# Antibody Fv design against a NEDD8 family protein

The site on this NEDD8 family protein from Opisthokonta mixes two kinds of chemistry. Hydrophobic side chains lie exposed on a β-sheet, bordered by basic residues and polar loops. A binder has to cover the greasy part while finding partners for the polar groups it takes away from water.

Target sequence: MQIKVKTLTGRDMPLDVEPQDKIIRIKEMMEEKEGISPAQQRLIFNGSQLNDDQTVQEAGIQAGASLHLVLTLRGGN

Starting Fv: VH: QVQLQESGPGLVKPSETLSLTCSVSGASDDVYWDIWIRQPAGKGLEWIGRFFFSGDINYNPSLRSRVTMSVDTSKNQFSLKLTSVTAADTAVYYCARHVLPEGSTGVEDYWGQGTLVTVSS VL: DIQMTQSPATLSASVGDRVSITCRASQSVGNYLAWYQQKPGKAPKLLIYKASSLLSGVPSRFSGSGSGSEFTLTISSLQPDDFAIYYCQQSLNNHYTFGQGTKVEIK

Backbone model:
């Protein structure tokens, strides 16, 4: 199924995922496209941060879902 | 600590525009949403709209044609305008901020004290 | 729109009682459900997010359960500070809907 990941620059990145895929897999796909390691990624969906070990199905992500990608702010206060 | 305070006129005439501002102090650099919610006297809560810190805005569909949220990050303020008001818009209006702190799995929840807006001729 | 229906509308209980409040959604909301407490004259306070996750600083006597379309807030041993109105709220698809509220009163 296709989902979108919106970056802070406003770009919508289409991804194809399966219900059994873990959230860490989405972060790996974004690394392939944007060069950002999964450790620096925070995925936000429906007002919540997603955990790496959750599946797409457990997170309630369905076709056409829109996620936000936010980067960790190392040294931020 | 993060504190929120609503300000604006407490009385608005029918057909005019309700305008409120929420001032935020003590804010940190995190992922957050700025939110407006209202509550008529003796009744439940109604969501008005939500601004994601990076720019996305979502509104309650029943109010969308009349509502606008705006943000002034340089002043740490966010605002609500509701046009063409009627008596049904009389309520206590709350501003709120939900925060997802970096390095945490938790959530933080901050609310203003609320301000009554009465729509009366 | 997703409608959220709470039951009971009012719950009379004594200090020390175990109480439960039910929230039903008109369609599945997954686990995107929150519980709020509101005391008279005060803003709501978030207790639980994602159906069962307790906010930091909320007493452990509060717990949430359920998924999909039916959810429960439980207070394991009611304290005087817990007499308030409780609201559930769904957040699916960037759209919030509140339940009509449940008032917990002293018996």
């Amino acid at each position: 199924m296709q989902i979108k990941v919106k970056t802070l620059t406003g770009r919508d990145m289409p991804l194809d995922v399966e219900p059994q895929d873990k959230i860490i897999r989405i972060k790996e796909m974004m690394e392939e496209k944007e060069g950002i390691s999964p450790a620096q990624q925070r995925l936000i969906f429906n007002g919540s941060q997603l955990n790496d070990d959750q599946t797409v199905q457990e997170a309630g992500i369905q076709a056409g879902a829109s996620l936000h990608l936010v980067l960790t702010l190392r040294g931020g206060n | 600590q993060v504190q929120l305070q609503e300000s604006g006129p407490g009385l608005v005439k029918p057909s005019e525009t309700l305008s409120l501002t929420c001032s935020v102090s003590g804010a940190s650099d995190d992922v957050y949403w700025d939110i407006w919610i209202r509550q008529p006297a003796g009744k439940g809560l109604e969501w008005i709209g939500r601004f994601f810190f990076s720019g996305d805005i979502n509104y309650n569909p029943s109010l969308r044609s009349r509502v606008t949220m705006s943000v002034d990050t340089s002043k740490n303020q966010f605002s609500l305008k509701l046009t063409s008001v009627t008596a049904a818009d009389t309520a206590v209006y709350y501003c709120a901020r939900h925060v997802l702190p970096e390095g945490s799995t938790g959530v933080e929840d901050y609310w203003g004290q609320g301000t009554l807006v009465t729509v009366s001729s | 729109d997703i409608q959220m229906t709470q039951s009971p509308a009012t719950l009379s209980a004594s200090v020390g009682d175990r109480v439960s409040i039910t929230c039903r959604a008109s369609q599945s909301v997954g686990n995107y459900l929150a519980w709020y407490q509101q005391k008279p004259g005060k803003a709501p306070k978030l207790l639980i997010y994602k159906a069962s996750s307790l906010l930091s600083g909320v007493p452990s006597r509060f717990s949430g359960s359920g998924s999909g379309s039916e959810f429960t807030l439980t207070i394991s041993s009611l304290q005087p500070d817990d007499f308030a109105i409780y609201y559930c709220q769904q957040s699916l698809n960037n759209h919030y809907t509140f339940g009509q509220g449940t008032k917990v009163e002293i018996k």

All structures and outcomes here are model predictions, and none has been checked by experiment. Numbering runs sequentially along each chain. Binder residues are marked VH or VL, and unmarked residues belong to the target.

At the start, VH faces I44, H68 and V70 on the sheet, along with K6, R42 and the tail at T72 and L73. VL meets the loop from F45 to Q49 and the helix residue A59. Each trial mutates the current lead and is compared with it.

Trial 1. VH F53->I/D56->N with VL S91->Q makes predicted binding much weaker. In the lead, VH F53 packs against V70, VH D56 forms a salt bridge with K6 and a hydrogen bond to H68, and VL S91 grazes N46. The variant has no reliable pose. Losing the ring or the negative charge could matter, but the three mutations cannot be separated.

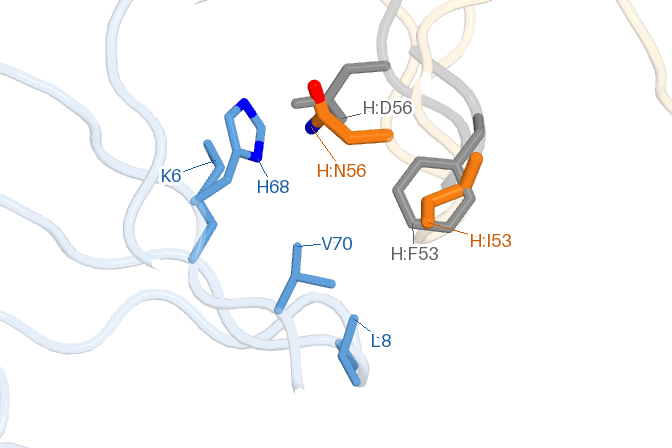
VH D56->N/F53->I near K6, L8, H68 and V70, with old side chains gray, new ones orange and target residues blue. Each close-up shows one of several predicted models, with close polar atoms joined by dashes; a bond that most other predictions lack is treated as absent in the text.

Trial 2. VH F53->M/L100->F/P101->N gives a poorer predicted binder. VH M53 leaves V70 and only brushes L8. VH F100 keeps the main-chain hydrogen bond to R42 but trades I44 for G47. New contacts, including a bond from the VH N101 backbone to R42 and a salt bridge between VH D30 and R42, apparently do not repay the lost hydrophobic packing.

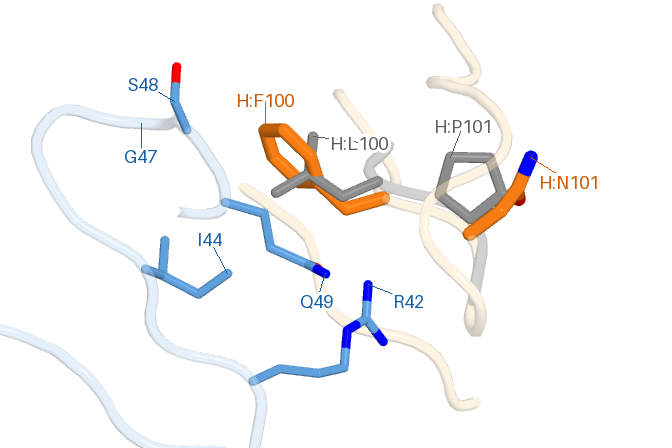
VH L100->F/P101->N beside R42, I44, G47 and S48.

Trial 3. With VL Y32->R, predicted affinity falls sharply. The tyrosine lies against F45, N46 and A59 and hydrogen bonds to the A59 backbone, whereas the arginine variant cannot be placed with confidence. A flexible, charged chain is probably a poor substitute for a flat ring with a hydroxyl at its tip.

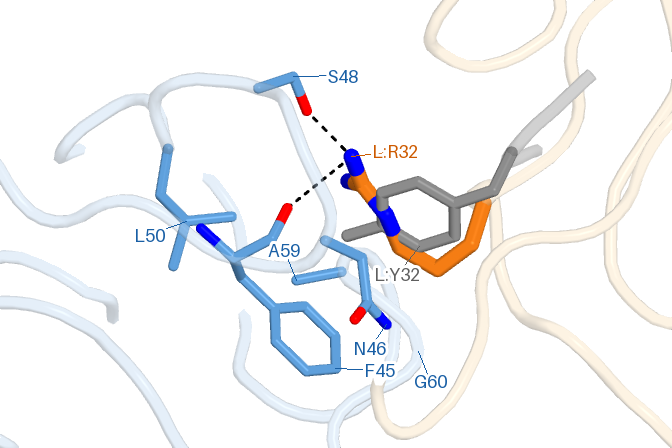
VL Y32->R among F45, N46, S48 and A59.

Trial 4. VH G103->Y with VL L92->N improves predicted binding. The leucine hardly reaches N46, while VL N92 hydrogen bonds to it, a natural pairing of two amides. VH 103 has no stable contact before or after, though VH E102 now packs against R42. The new bond is the likeliest cause, but it is not tested alone. This variant becomes the current lead.

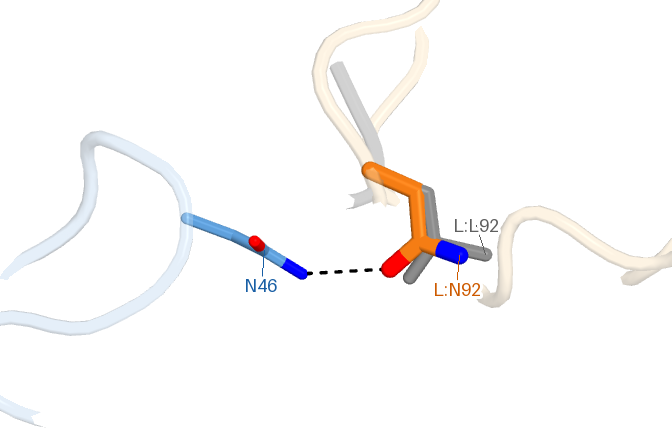
VL L92->N next to N46.

Trial 5. VH V31->Q with VL S91->L/N92->T is predicted to bind far worse. VL T92 loses the hydrogen bond to N46, and VL L91 touches that residue as lightly as serine does. VH Q31 keeps V70 but gives up R42. I44 exchanges VH W33 for VH F52, and VH L100 leaves S48, so the cost may be spread over both chains.

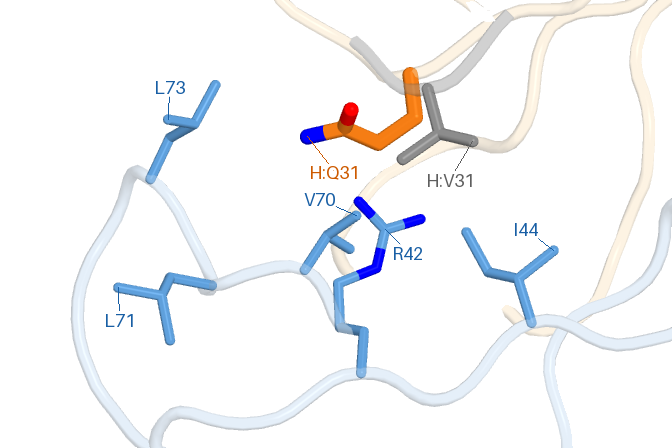
VH V31->Q near R42, I44 and V70.

Trial 6. For VH F53->Y/D56->N with VL Y32->H, predicted binding is greatly reduced. No dependable pose emerges to compare with the lead's contacts at V70, K6, H68 and A59. Asparagine cannot form the K6 salt bridge, and histidine is probably too short to reach the A59 backbone as tyrosine does. Either could contribute, as could the added hydroxyl near V70.

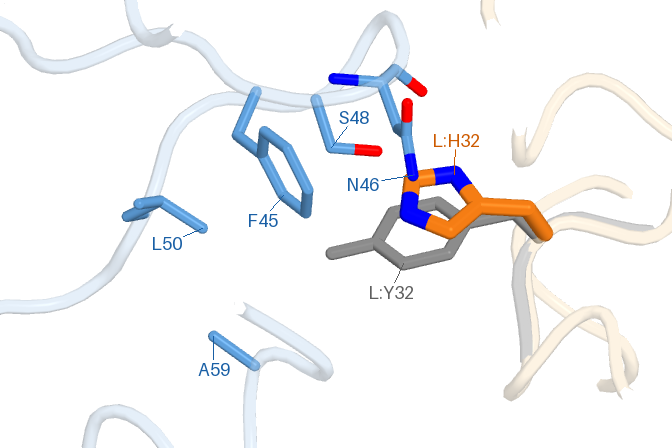
VL Y32->H laid onto the earlier design's pose, with F45, N46, S48 and A59.

Trial 7. VH L100->I/Y103->R with VL K50->F weakens predicted binding. VH I100 holds on to R42 and S48 but loses I44. VL K50 packs against S48, whereas phenylalanine only skims S48 and Q54, a polar area that may offer a ring little. Neither residue at VH 103 makes a lasting contact.

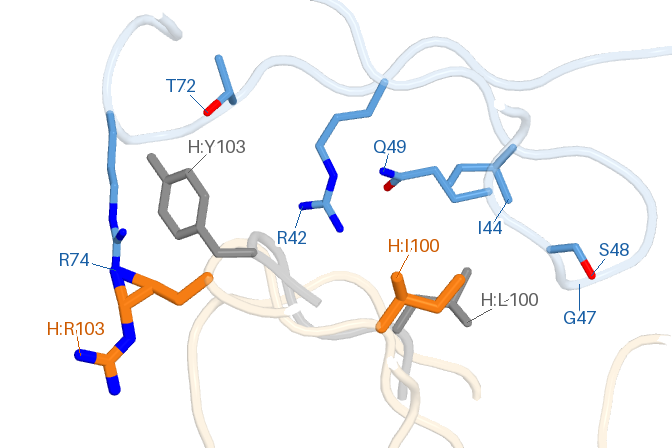
VH L100->I/Y103->R with R42, I44, S48, T72 and R74.

Trial 8. With VL G30->Y, predicted affinity rises. Glycine makes no steady contact, while the tyrosine rests on G60, whose lack of a side chain leaves backbone open to a flat ring. The VL N94 backbone also gains a hydrogen bond to N46. These gains seem to outweigh the packing lost between VH L100 and I44, VH E102 and R42, and VL Y32 and F45. The mutation is carried forward.

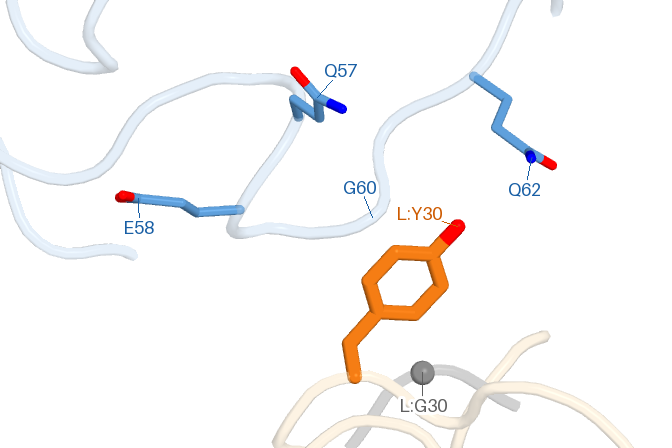
VL G30->Y beside Q57, E58, G60 and Q62.

Trial 9. VH S54->A leaves predicted binding essentially unchanged. Serine brushes L8 and H68, and alanine brushes only L8, so the hydroxyl appears to contribute little. The current lead keeps serine.

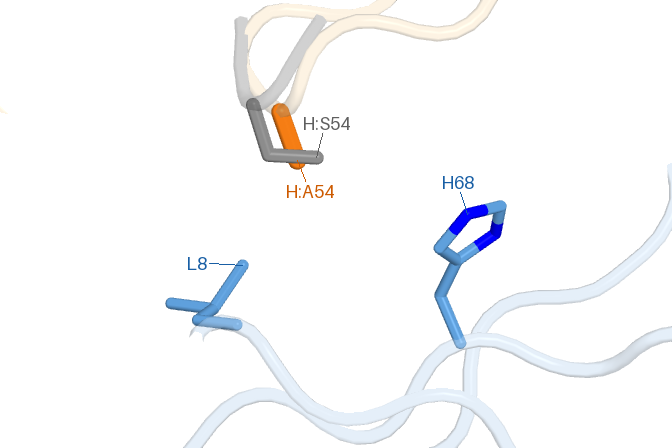
VH S54->A near L8 and H68.

Trial 10. VH W33->F/E102->R with VL S91->G yields a better predicted binder. The smaller VH F33 stays on G47, and VH F52 takes over I44. VH R102 replaces the glutamate's contacts at T72 and L73 with one main-chain bond to T72, which gives no evidence that its charge helps. The VH P101 backbone gains a bond to R42, VH L100 leaves S48 and Q49, and VL 91 still just grazes N46. No single mutation can be credited, and all three enter the current lead.

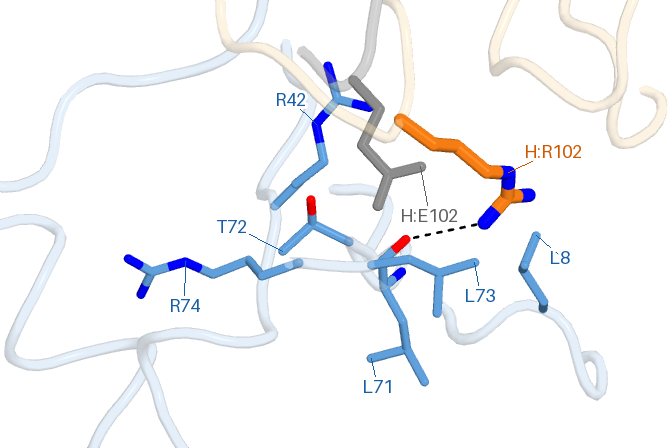
VH E102->R near R42, T72, L73 and R74.

Trial 11. VH V31->F/F33->V with VL N94->E makes predicted binding far weaker. VH F31 spreads over I44, H68 and V70, but VH F52 loses I44 and VH F53 loses V70, suggesting that the new ring displaces its neighbours. VH V33 no longer holds G47, and both VL 92 and VL 94 lose their bonds to N46. A few gains elsewhere evidently do not compensate.

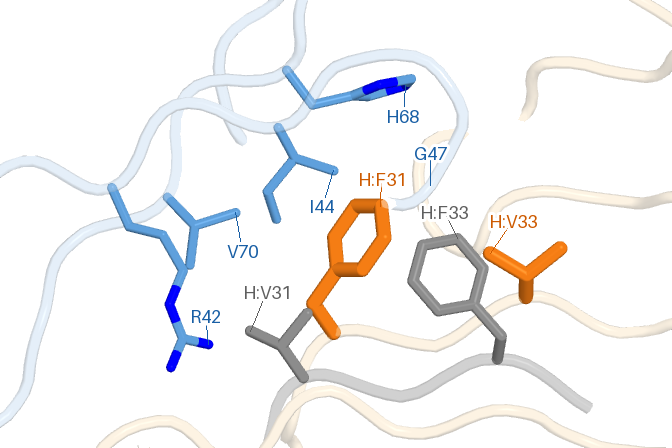
VH V31->F/F33->V facing I44, G47, H68 and V70.

Trial 12. Under VH H98->N with VL H95->P, predicted affinity falls steeply. VH H98 only grazes G47, VL H95 has no stable contact, and neither replacement makes one. However, the backbones of VL N93 and N94 both let go of N46, and VL Y32 leaves S48. Proline may distort the VL loop that presents those bonds, though the VH mutation could also be responsible.

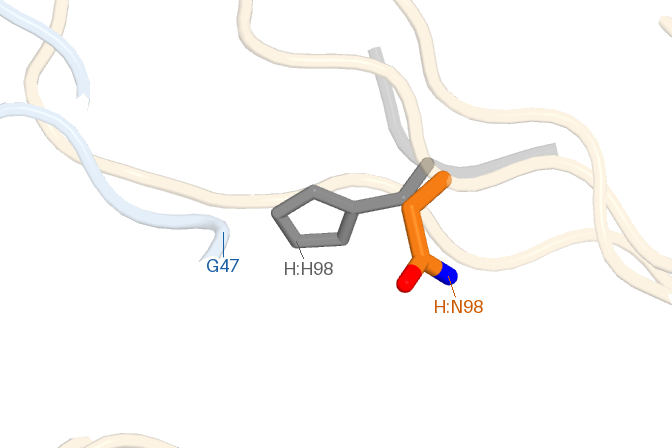
VH H98->N near G47.

Trial 13. VH D29->I/I57->T/E108->K is a much poorer predicted binder. None of these positions holds a steady target contact before or after, so contacts do not explain the result. Removing two acids and adding a lysine might alter loop shape or be unfavorable near the target's basic residues.

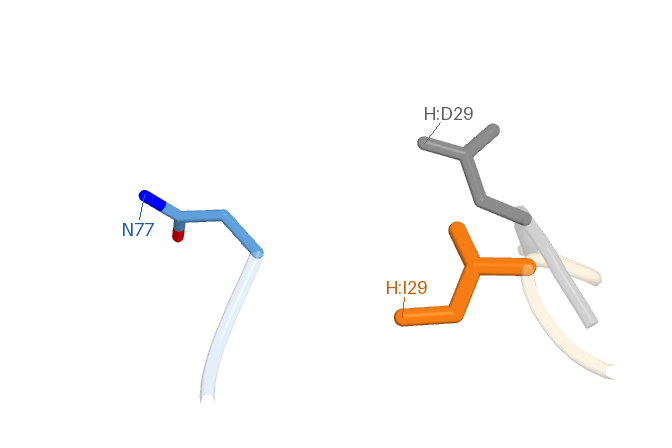
VH D29->I with N77.

Trial 14. With VH I57->T and VL H95->I, predicted binding is about the same, and the current lead stays. Neither position engages the target in either form. This hints that the loss in trial 13 comes from the charge mutations, and that VL H95 itself is dispensable.

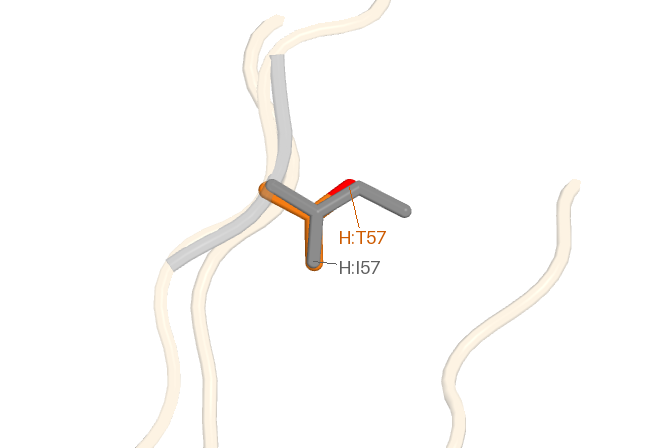
VH I57->T, with no target residue close enough to draw.

Trial 15. VH L100->I with VL N92->K is predicted to bind worse. VH I100 retains the backbone bond to R42 and adds packing against S48, while VL K92 loses the hydrogen bond to N46. That loss is the more visible explanation, although isoleucine also features in the weaker variant of trial 7.

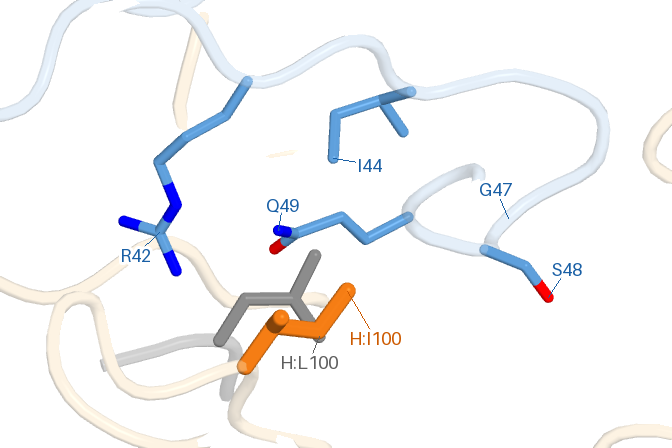
VH L100->I among R42, I44, S48 and Q49.

Trial 16. VH S54->R/Y103->F with VL G91->K greatly reduces predicted binding. VH R54 packs against L8 and bonds to its backbone, but the adjacent VH F53 comes off V70. VH Y103, which by now rests on L73, loses that contact as phenylalanine. VL K91 still barely reaches N46 and may crowd its own loop.

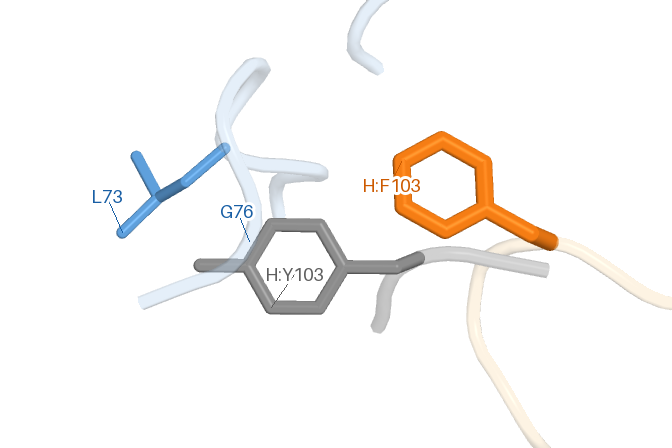
VH Y103->F near L73 and G76.

Trial 17. VL Y32->I/N92->V/N94->Y makes predicted binding much weaker. VL I32 keeps N46 but loses S48 and A59, including the hydrogen bond, and VL V92 has no polar side chain to offer N46. VL Y94 swaps its backbone bond to N46 for packing there and a bond to the S66 backbone, apparently too little in return.

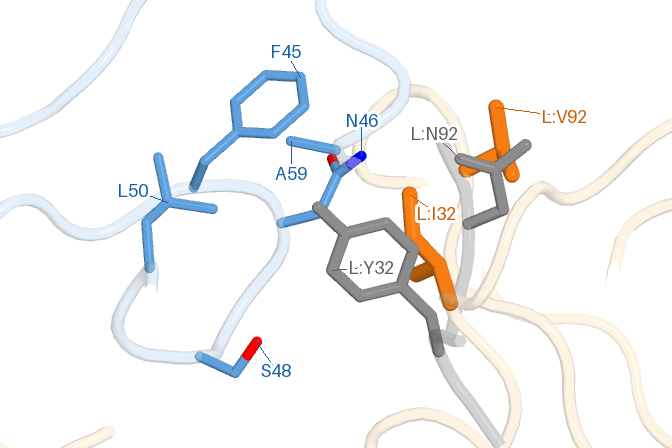
VL Y32->I/N92->V beside F45, N46, S48 and A59.

The best design overall is the lead from trial 10, carrying VH W33->F/E102->R/G103->Y and VL G30->Y/S91->G/L92->N. It is predicted to bind far better than the starting Fv, and its interface is modelled with confidence.

Final Fv: VH: QVQLQESGPGLVKPSETLSLTCSVSGASDDVYFDIWIRQPAGKGLEWIGRFFFSGDINYNPSLRSRVTMSVDTSKNQFSLKLTSVTAADTAVYYCARHVLPRYSTGVEDYWGQGTLVTVSS VL: DIQMTQSPATLSASVGDRVSITCRASQSVYNYLAWYQQKPGKAPKLLIYKASSLLSGVPSRFSGSGSGSEFTLTISSLQPDDFAIYYCQQGNNNHYTFGQGTKVEIK

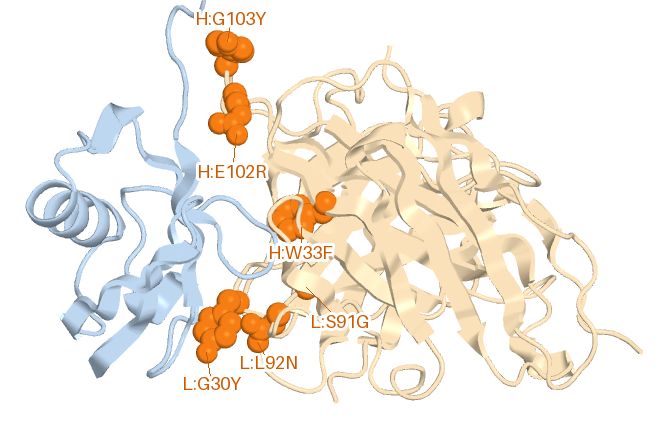
The final complex, with the target pale blue, the binder pale orange and side chains that differ from the start as orange spheres.

On the sheet, the predictions favor hydrophobic cover that fits together: VH F52 on I44 and H68, VH F53 on L8 and V70, a compact VH V31 on V70, and VH F33 on G47. VH D56 supplies a polar partner for H68. VH 100 to 102 hold R42 and T72 through the backbone, so loop shape probably matters there, and VH Y103 covers L73.

On the polar side, they favor tyrosines at VL 30 and 32 against A59 and G60, the two choices best supported by single mutations. N46 takes hydrogen bonds from VL N92 and the backbones of VL N93 and N94, while VL K50 bonds to N51 and the Q49 backbone.

The predictions argue against replacing VL Y32 or disturbing the bonds around N46. More tentatively, since these mutations come in groups, they disfavor replacing VH F53 or L100, removing the acids at VH 29, 56 and 108, adding bulk at VH 31, VH 54 or VL 91, and placing proline at VL 95.